# Building a minibinder against a Streptomyces polyketide synthase

The surface covered here is a greasy patch with a charged rim. Valines, a phenylalanine and a tryptophan on the target's helices form its middle, and acidic residues sit around them, some on neighboring loops. The target is a polyketide synthase sequence from an unclassified Streptomyces, possibly one domain of a larger enzyme. The binder is a 74-residue helical minibinder.

Both the structures and the binding outcomes below are inferred by computation; none has been measured in an experiment.

Target sequence: MSSNIHPHSQEGLEAWLAEQIATHVGVPSGQILPDVDFADHGLESVSAFVLCGDIETYLDLAIEPTAAWDHPTVRALAQYLRGQLDLRDGPELSGLGSAKDHGGAGS

Starting binder sequence: PSAAERFFELYMENGGDDERTIRRFREEFPEYDEENAREFVEVIEEYKARGKSPEAILRYLENFQKMIEKMMRR

Predicted starting complex, target first:
């Protein structure tokens, strides 16, 4: 039960991003709000660039170095990254799509 | 050499004297203002503090140069 949040889920990515940004701006991670622009948190250009590089390392995923400007909130960037992971890995549900369809069956 | 390569050479030559590095770089690359040149220093120092190799630091710096160029074109 230790991690109900998978590190690469939307929620896990949001949490990880907030921690990285908090470190760059020097505040506790709880002060990084998911719908507030990074610039309004005080994230500077070099820090945003470093964040993009850290994302690439953390997820083993190639992204544009402008990704944090194109998706300038924790929620938006996490959504973008989740989508990029899906494209890279292919549908993990492909061979077992019925098992992963339980959103409709899990009532 | 690329702007990133040349900056890194100057940084290494000047032993971390940021002001000298920036001044000499801007003489060769006047299209970079002082803020952009300081950002190159910040990138180098960030990854140096992380213990990255000189080769890795240069690659990060080259990627930063590409980002600047992309933002300038919009």
């Amino acid at each position: 039960m230790s991690s109900n949040i998978h590190p690469h889920s939307q929620e896990g990515l949001e949490a990880w991003l907030a921690e990285q940004i908090a470190t760059h701006v020097g505040v506790p991670s709880g002060q990084i709000l998911p719908d507030v622009d990074f610039a309004d948190h005080g994230l500077e250009s070099v820090s945003a660039f470093v964040l993009c590089g850290d994302i690439e390392t953390y997820l083993d995923l190639a992204i544009e170095p402008t990704a944090a400007w194109d998706h300038p909130t924790v929620r938006a960037l996490a959504q973008y990254l989740r989508g990029q992971l899906d494209l890279r890995d292919g549908p993990e549900l492909s061979g077992l799509g019925s098992a992963k369809d339980h959103g409709g069956a899990g009532s | 050499p690329s702007a990133a390569e040349r900056f890194f050479e100057l940084y290494m030559e000047n032993g971390g004297d940021d002001e000298r590095t920036i001044r000499r770089f801007r003489e060769e690359f006047p299209e970079y203002d002082e803020e952009n040149a300081r950002e190159f220093v910040e990138v180098i120092e960030e990854y140096k503090a992380r213990g990255k190799s000189p080769e890795a630091i240069l690659r990060y710096l080259e990627n930063f140069q590409k980002m600047i160029e992309k933002m300038m074109r919009r």

On the target, V46, F49, V50 and W69 supply most of the greasy surface, while E44, D54, E64 and D70 supply negative charge. The binder meets them with helices 3 and 4. Each mutant below is compared with the current lead, which at first is the starting binder.

## 1. F64Y/K70Y

Q: On binder helix 4, F64 rests against target V46 and F49, and K70 forms a salt bridge with target E64 while touching T66. What happens when both become tyrosine?

A: The pair is predicted to be harmless, with no real change, and the current lead stays. Y64 keeps both of its neighbors, and Y70 keeps T66 but loses the salt bridge. Tyrosine is still aromatic, which probably suits the greasy patch at position 64.

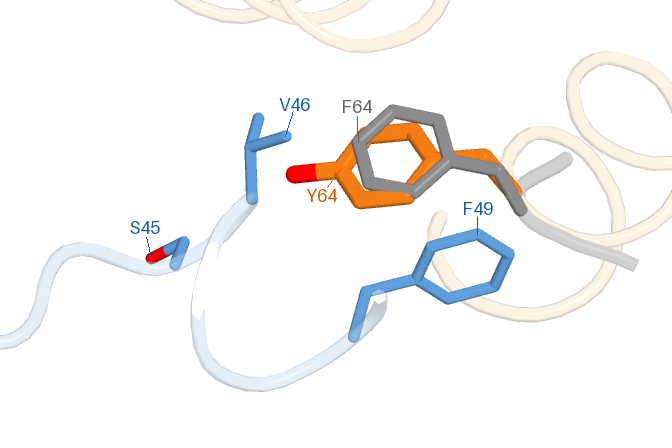
Binder substitution F64Y near target S45, V46 and F49, with the old side chain gray, the new one orange and the target blue. Dashes in these pictures mark polar contacts in a single prediction; only those that persist from model to model count as bonds in the text.

## 2. E46V/R73A

Q: E46, on binder helix 3, lies against target V50 despite its charge. R73, near the end of helix 4, has no steady contact. What do valine at 46 and alanine at 73 do?

A: Predicted affinity increases, and this mutant becomes the current lead. The new binder V46 still meets target V50, now as one greasy side chain against another, a likely better match than a charged one. A73 touches nothing, as before, but the two substitutions were not separated.

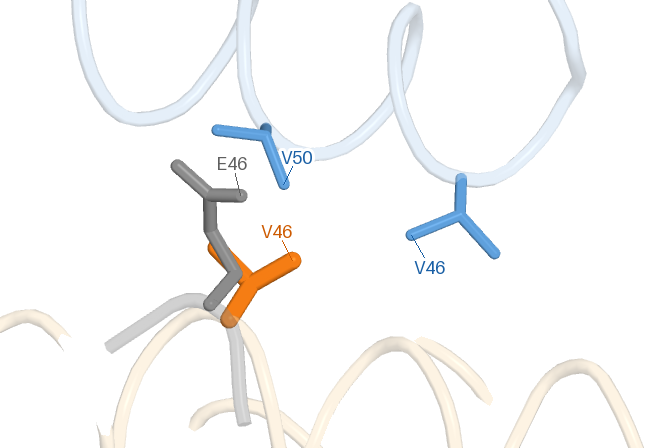
Binder substitution E46V beside target V46 and V50.

## 3. V46I/M67A

Q: Binder V46 now sits against target V50, and M67 on helix 4 covers target W69. Can the first grow to isoleucine while the second shrinks to alanine?

A: This mutant underperforms the current lead in silico, so the lead is kept. Both new residues still reach their old partners. Alanine offers far less greasy surface to W69 than methionine, which may explain the loss, though the isoleucine could also contribute.

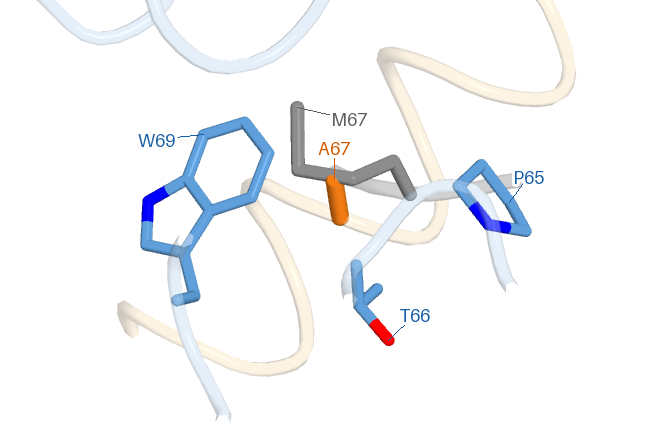
Binder substitution M67A near target P65, T66 and W69.

## 4. R50N/K70L

Q: Two basic residues pair with acidic ones on the target: R50 on helix 3 with D54, and K70 on helix 4 with E64. K70 also touches T66. What if they become asparagine and leucine?

A: Predicted affinity decreases, and the current lead stands. N50 has no steady contact and L70 keeps only T66, while binder K66 newly meets target P65. Losing two charge pairs at once is a plausible cause, with the share of each unknown.

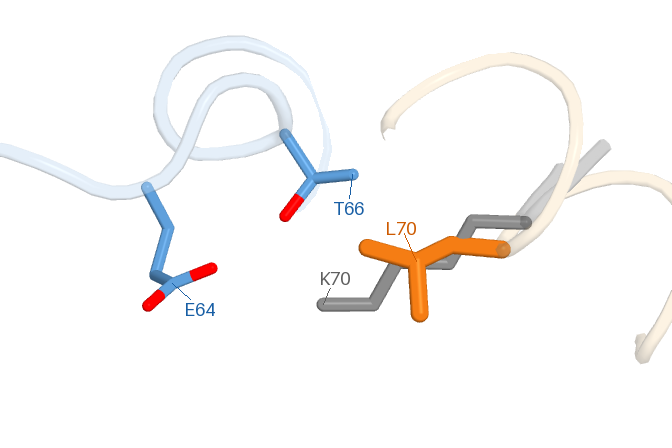
Binder substitution K70L near target E64 and T66.

## 5. V43Q/K70H

Q: V43, in the middle of helix 3, nestles against target V46 and F49. K70 holds its salt bridge with E64 and its contact with T66. How do glutamine at 43 and histidine at 70 fare?

A: The mutant is predicted to be strongly harmful, and the lead does not change. The model no longer places the binder with confidence, so no new contacts can be read. A polar glutamine facing two greasy residues is a likely contributor, but histidine may share the blame.

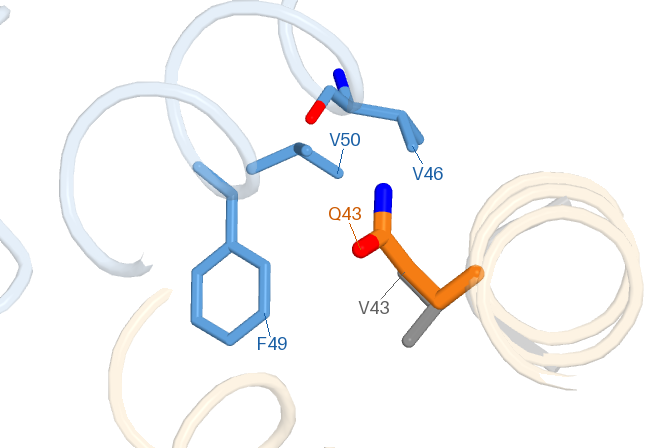
Binder substitution V43Q, laid onto the earlier design's pose, near target V46, F49 and V50.

## 6. M71K/R74Q

Q: Near the binder's C-terminal end, M71 covers target W69, and R74 pairs with target D70. What if they become lysine and glutamine?

A: In silico, the mutant underperforms, and the current lead is retained. K71 makes only marginal contact with S45 and W69, and Q74 makes no steady contact. The likely cost is a greasy contact and a charge pair, lost together.

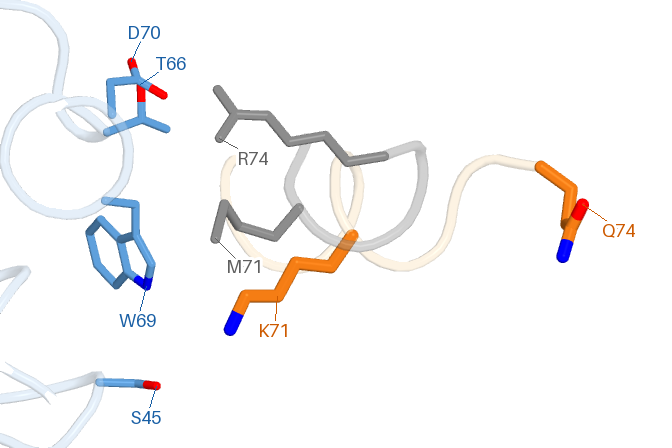
Binder substitutions M71K and R74Q near target S45, T66, W69 and D70.

## 7. V43T/Y47R

Q: Two helix 3 neighbors face the greasy patch: V43 against target V46 and F49, and Y47 against V50. What do threonine and arginine do there?

A: Predicted affinity falls sharply, and the current lead remains. Again the binder has no reliable predicted placement, so its contacts cannot be compared. Both substitutions add polarity where the target is greasy, which probably hurts, but the two effects cannot be split.

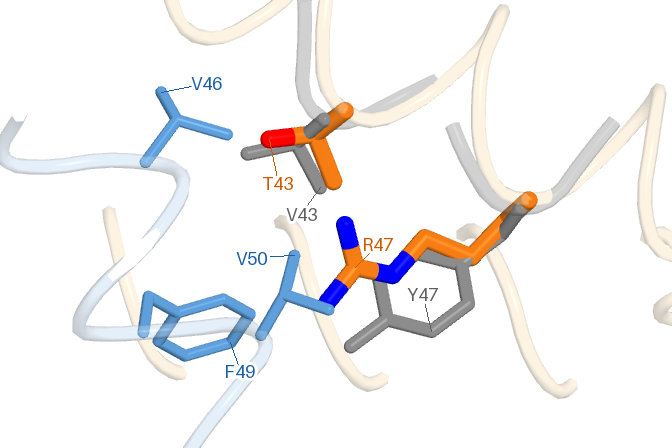
Binder substitutions V43T and Y47R, laid onto the earlier design's pose, near target V46, F49 and V50.

## 8. E42R/R74N

Q: E42 on helix 3 touches target V46 but sits close to E44, which carries the same negative charge. R74 pairs with D70. What if E42 becomes arginine and R74 asparagine?

A: The combination is predicted to be harmful, so the lead holds. R42 does form a salt bridge with E44 and keeps V46, and binder M67 gains F49. However, N74 loses D70, and K70 no longer pairs with E64. Two lost charge pairs may outweigh the one gained.

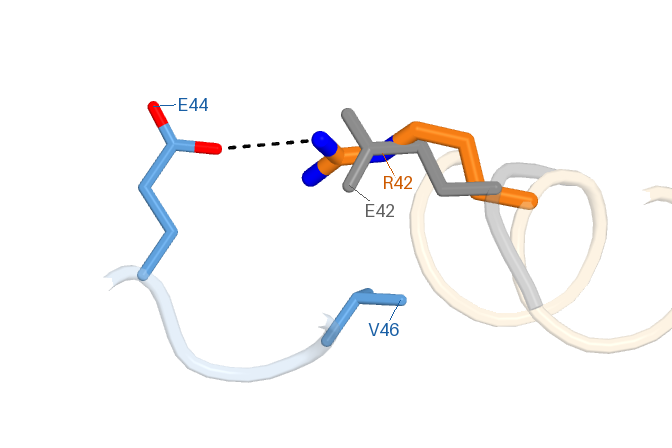
Binder substitution E42R near target E44 and V46.

## 9. E42D/M71R

Q: This time E42 keeps its charge but shortens to aspartate, while M71, the residue covering target W69, becomes arginine. What follows?

A: The mutant falls far behind the current lead in silico and is dropped. D42 still meets target V46, but R71 swaps W69 for a hydrogen bond with S45. Binder Y60 gains F49, and K70 loses its pairing with E64. Putting a charge where a greasy residue covered tryptophan is a reasonable suspect.

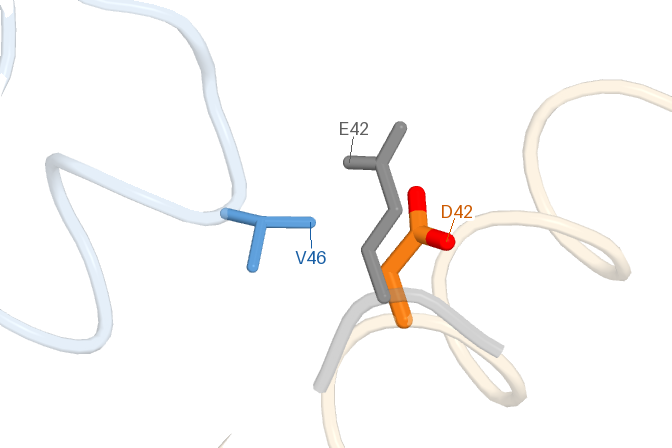
Binder substitution E42D near target V46.

## 10. Y47I/R50H

Q: Y47 leans on target V50, and one helical turn along, R50 pairs with D54. Can isoleucine and histidine take over?

A: A large drop in affinity is predicted, leaving the lead in place. The model gives no trustworthy placement for this binder. Isoleucine is greasy but lacks tyrosine's aromatic ring, and histidine is a weaker positive partner for D54; either could matter.

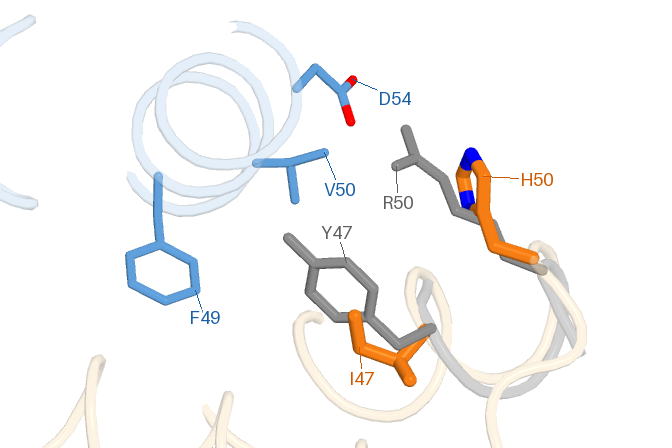
Binder substitutions Y47I and R50H, laid onto the earlier design's pose, near target F49, V50 and D54.

## 11. N63M/R74Y

Q: N63 on helix 4 is a polar residue resting on target F49, and R74 pairs with D70. What if the first becomes methionine and the second tyrosine?

A: Predicted affinity decreases, and the current lead carries on. M63 keeps F49 and adds P65, and binder M67 also reaches F49, yet Y74 has no steady contact. The extra greasy contacts apparently do not make up for the lost charge pair, if that is the cause.

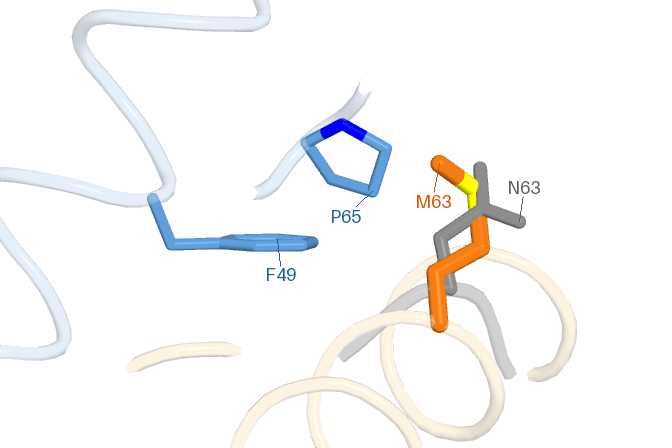
Binder substitution N63M near target F49 and P65.

## 12. I44T/Y60Q

Q: I44 on helix 3 has no steady target contact, and Y60 on helix 4 only grazes F49. What if both become more polar, as threonine and glutamine?

A: The mutant outperforms the lead in silico and replaces it. T44 still touches nothing on the target, Q60 still only grazes F49, and F64 even loses target V46. The contacts do not explain the gain, and neither substitution can claim it alone.

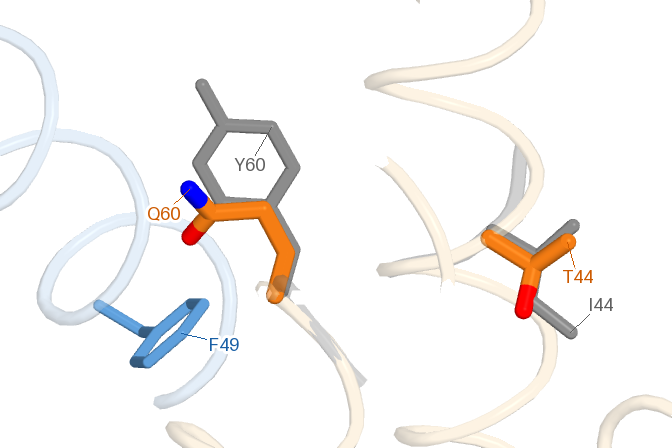
Binder substitutions I44T and Y60Q near target F49.

## 13. E27R/E34R

Q: E27 on helix 2 and E34 on helix 3 both lack steady target contacts. Does reversing their charge matter?

A: The change is predicted to be harmless, at about the same level as the lead, which is kept. Neither arginine gains a steady contact, fitting positions away from the interface.

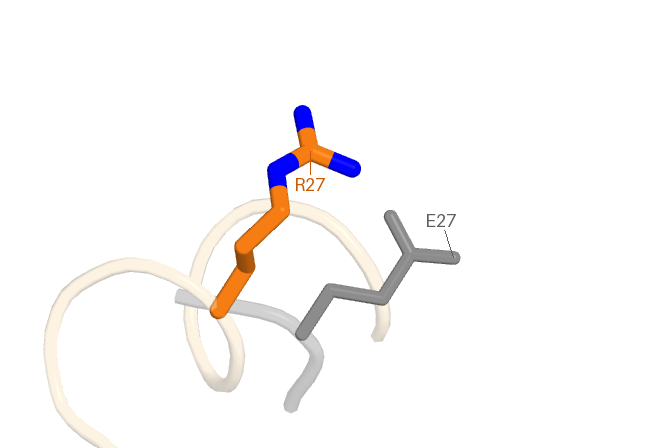
Binder substitution E27R, with no target residue close enough to be drawn.

## 14. N36Q/E62R

Q: N36 on helix 3 and E62 on helix 4 also lack steady target contacts. What do glutamine and arginine do in their place?

A: Predicted affinity is essentially unchanged, and the lead stays as it is. Q36 and R62 make no steady contacts either, so the interface has little reason to respond.

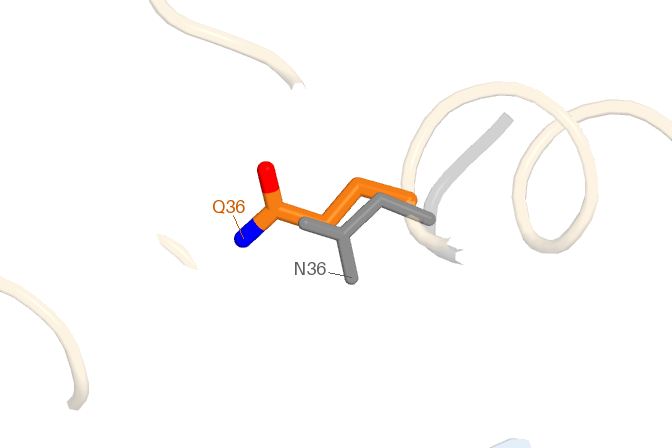
Binder substitution N36Q, with no target residue close enough to be drawn.

## 15. E27R/A49S

Q: E27R returns, now joined by A49S on helix 3. Neither original residue has a steady target contact. Is this pair equally quiet?

A: No: it underperforms in silico, and the lead is unchanged. The contacts offer no explanation, since both new residues also lack steady ones. E27R was part of a harmless pair earlier, so suspicion leans toward the added serine, without proof.

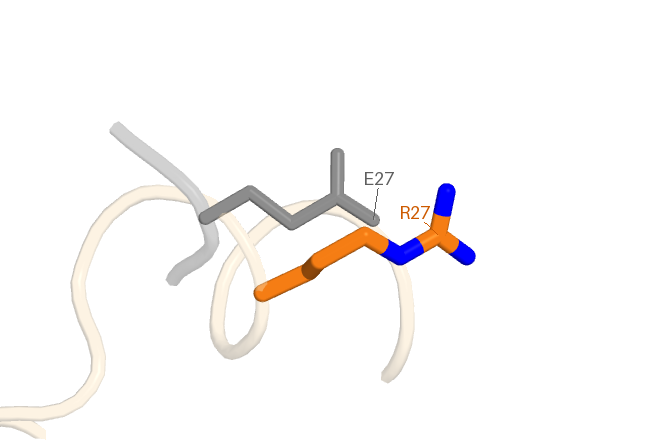
Binder substitution E27R, with no target residue close enough to be drawn.

## 16. V46L/R74H

Q: Binder V46 meets target V50, and R74 pairs with D70. What if they become leucine and histidine?

A: The pair is predicted to be severely harmful, and the lead survives. L46 only grazes V50, and H74 has no steady contact. M67 trades P65 for F49, and K70 loses E64. Leucine is just as greasy but larger, so fit may be the problem, alongside the lost charge pairs.

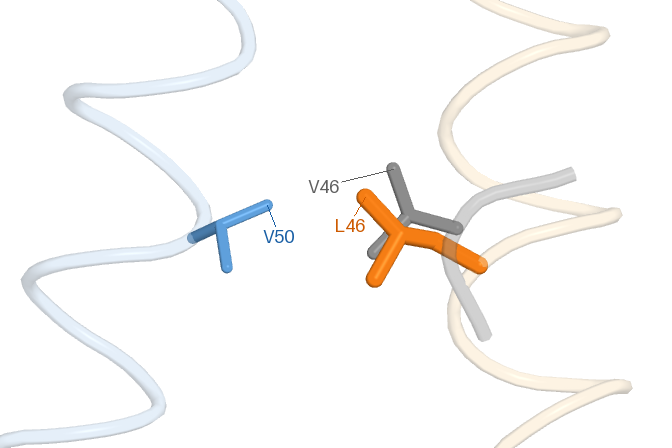
Binder substitution V46L near target V50.

## 17. E39R/F64L

Q: E39 on helix 3 touches target V46, and F64 on helix 4 covers F49. What do arginine and leucine do there?

A: The mutant roughly ties with the lead in silico, so the lead stays. R39 trades V46 for a hydrogen bond with S45, and L64 still covers F49. Another greasy side chain seems adequate at 64.

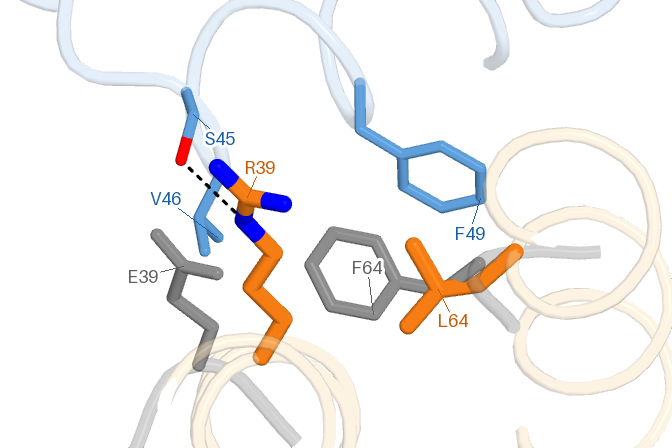
Binder substitutions E39R and F64L near target S45, V46 and F49.

## The final design

The overall best is the I44T/Y60Q mutant, which also carries E46V and R73A. It is predicted to bind far better than the starting binder.

Final binder sequence: PSAAERFFELYMENGGDDERTIRRFREEFPEYDEENAREFVEVTEVYKARGKSPEAILRQLENFQKMIEKMMAR

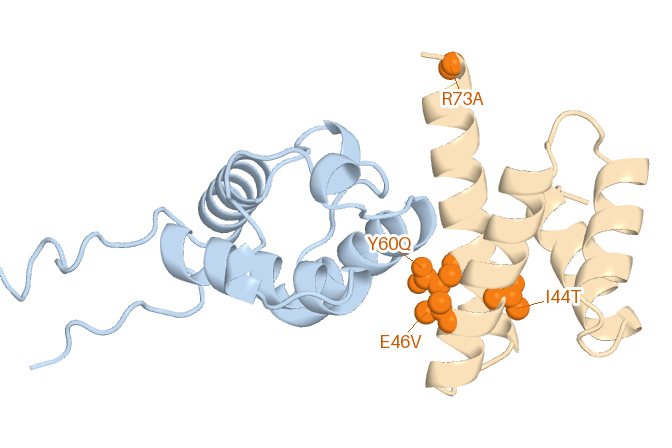
The whole final complex, with the target pale blue, the binder pale orange and the side chains that differ from the start shown as orange spheres.

## What this target wants from a binder

The predictions favor a greasy helix 3 face against target V46, F49 and V50: valine at binder positions 43 and 46, and tyrosine at 47. Every mutant that altered one of these after valine entered position 46 did worse, including those with isoleucine or leucine at 46, though always alongside a second substitution.

On helix 4, they favor methionine at 67 and 71 to cover W69, and caution against lysine or arginine at 71. Position 64 is more forgiving, with phenylalanine, tyrosine and leucine all appearing in designs of similar standing. Asparagine at 63 is worth keeping, as the methionine mutant did worse.

Around the rim, the predictions favor arginine at 50 for D54 and at 74 for D70. All changes there came in losing pairs, so their separate weight is unknown. Lysine at 70 suits E64, but a tyrosine mutant held level, so that bridge may not be essential. Glutamate at 42 is best left alone despite its like-charged neighbor E44.

Away from the contacts, positions 27, 34, 36 and 62 look tolerant. Position 49 deserves care, and the gain from the pair at 44 and 60 is a reminder that contacts do not explain everything.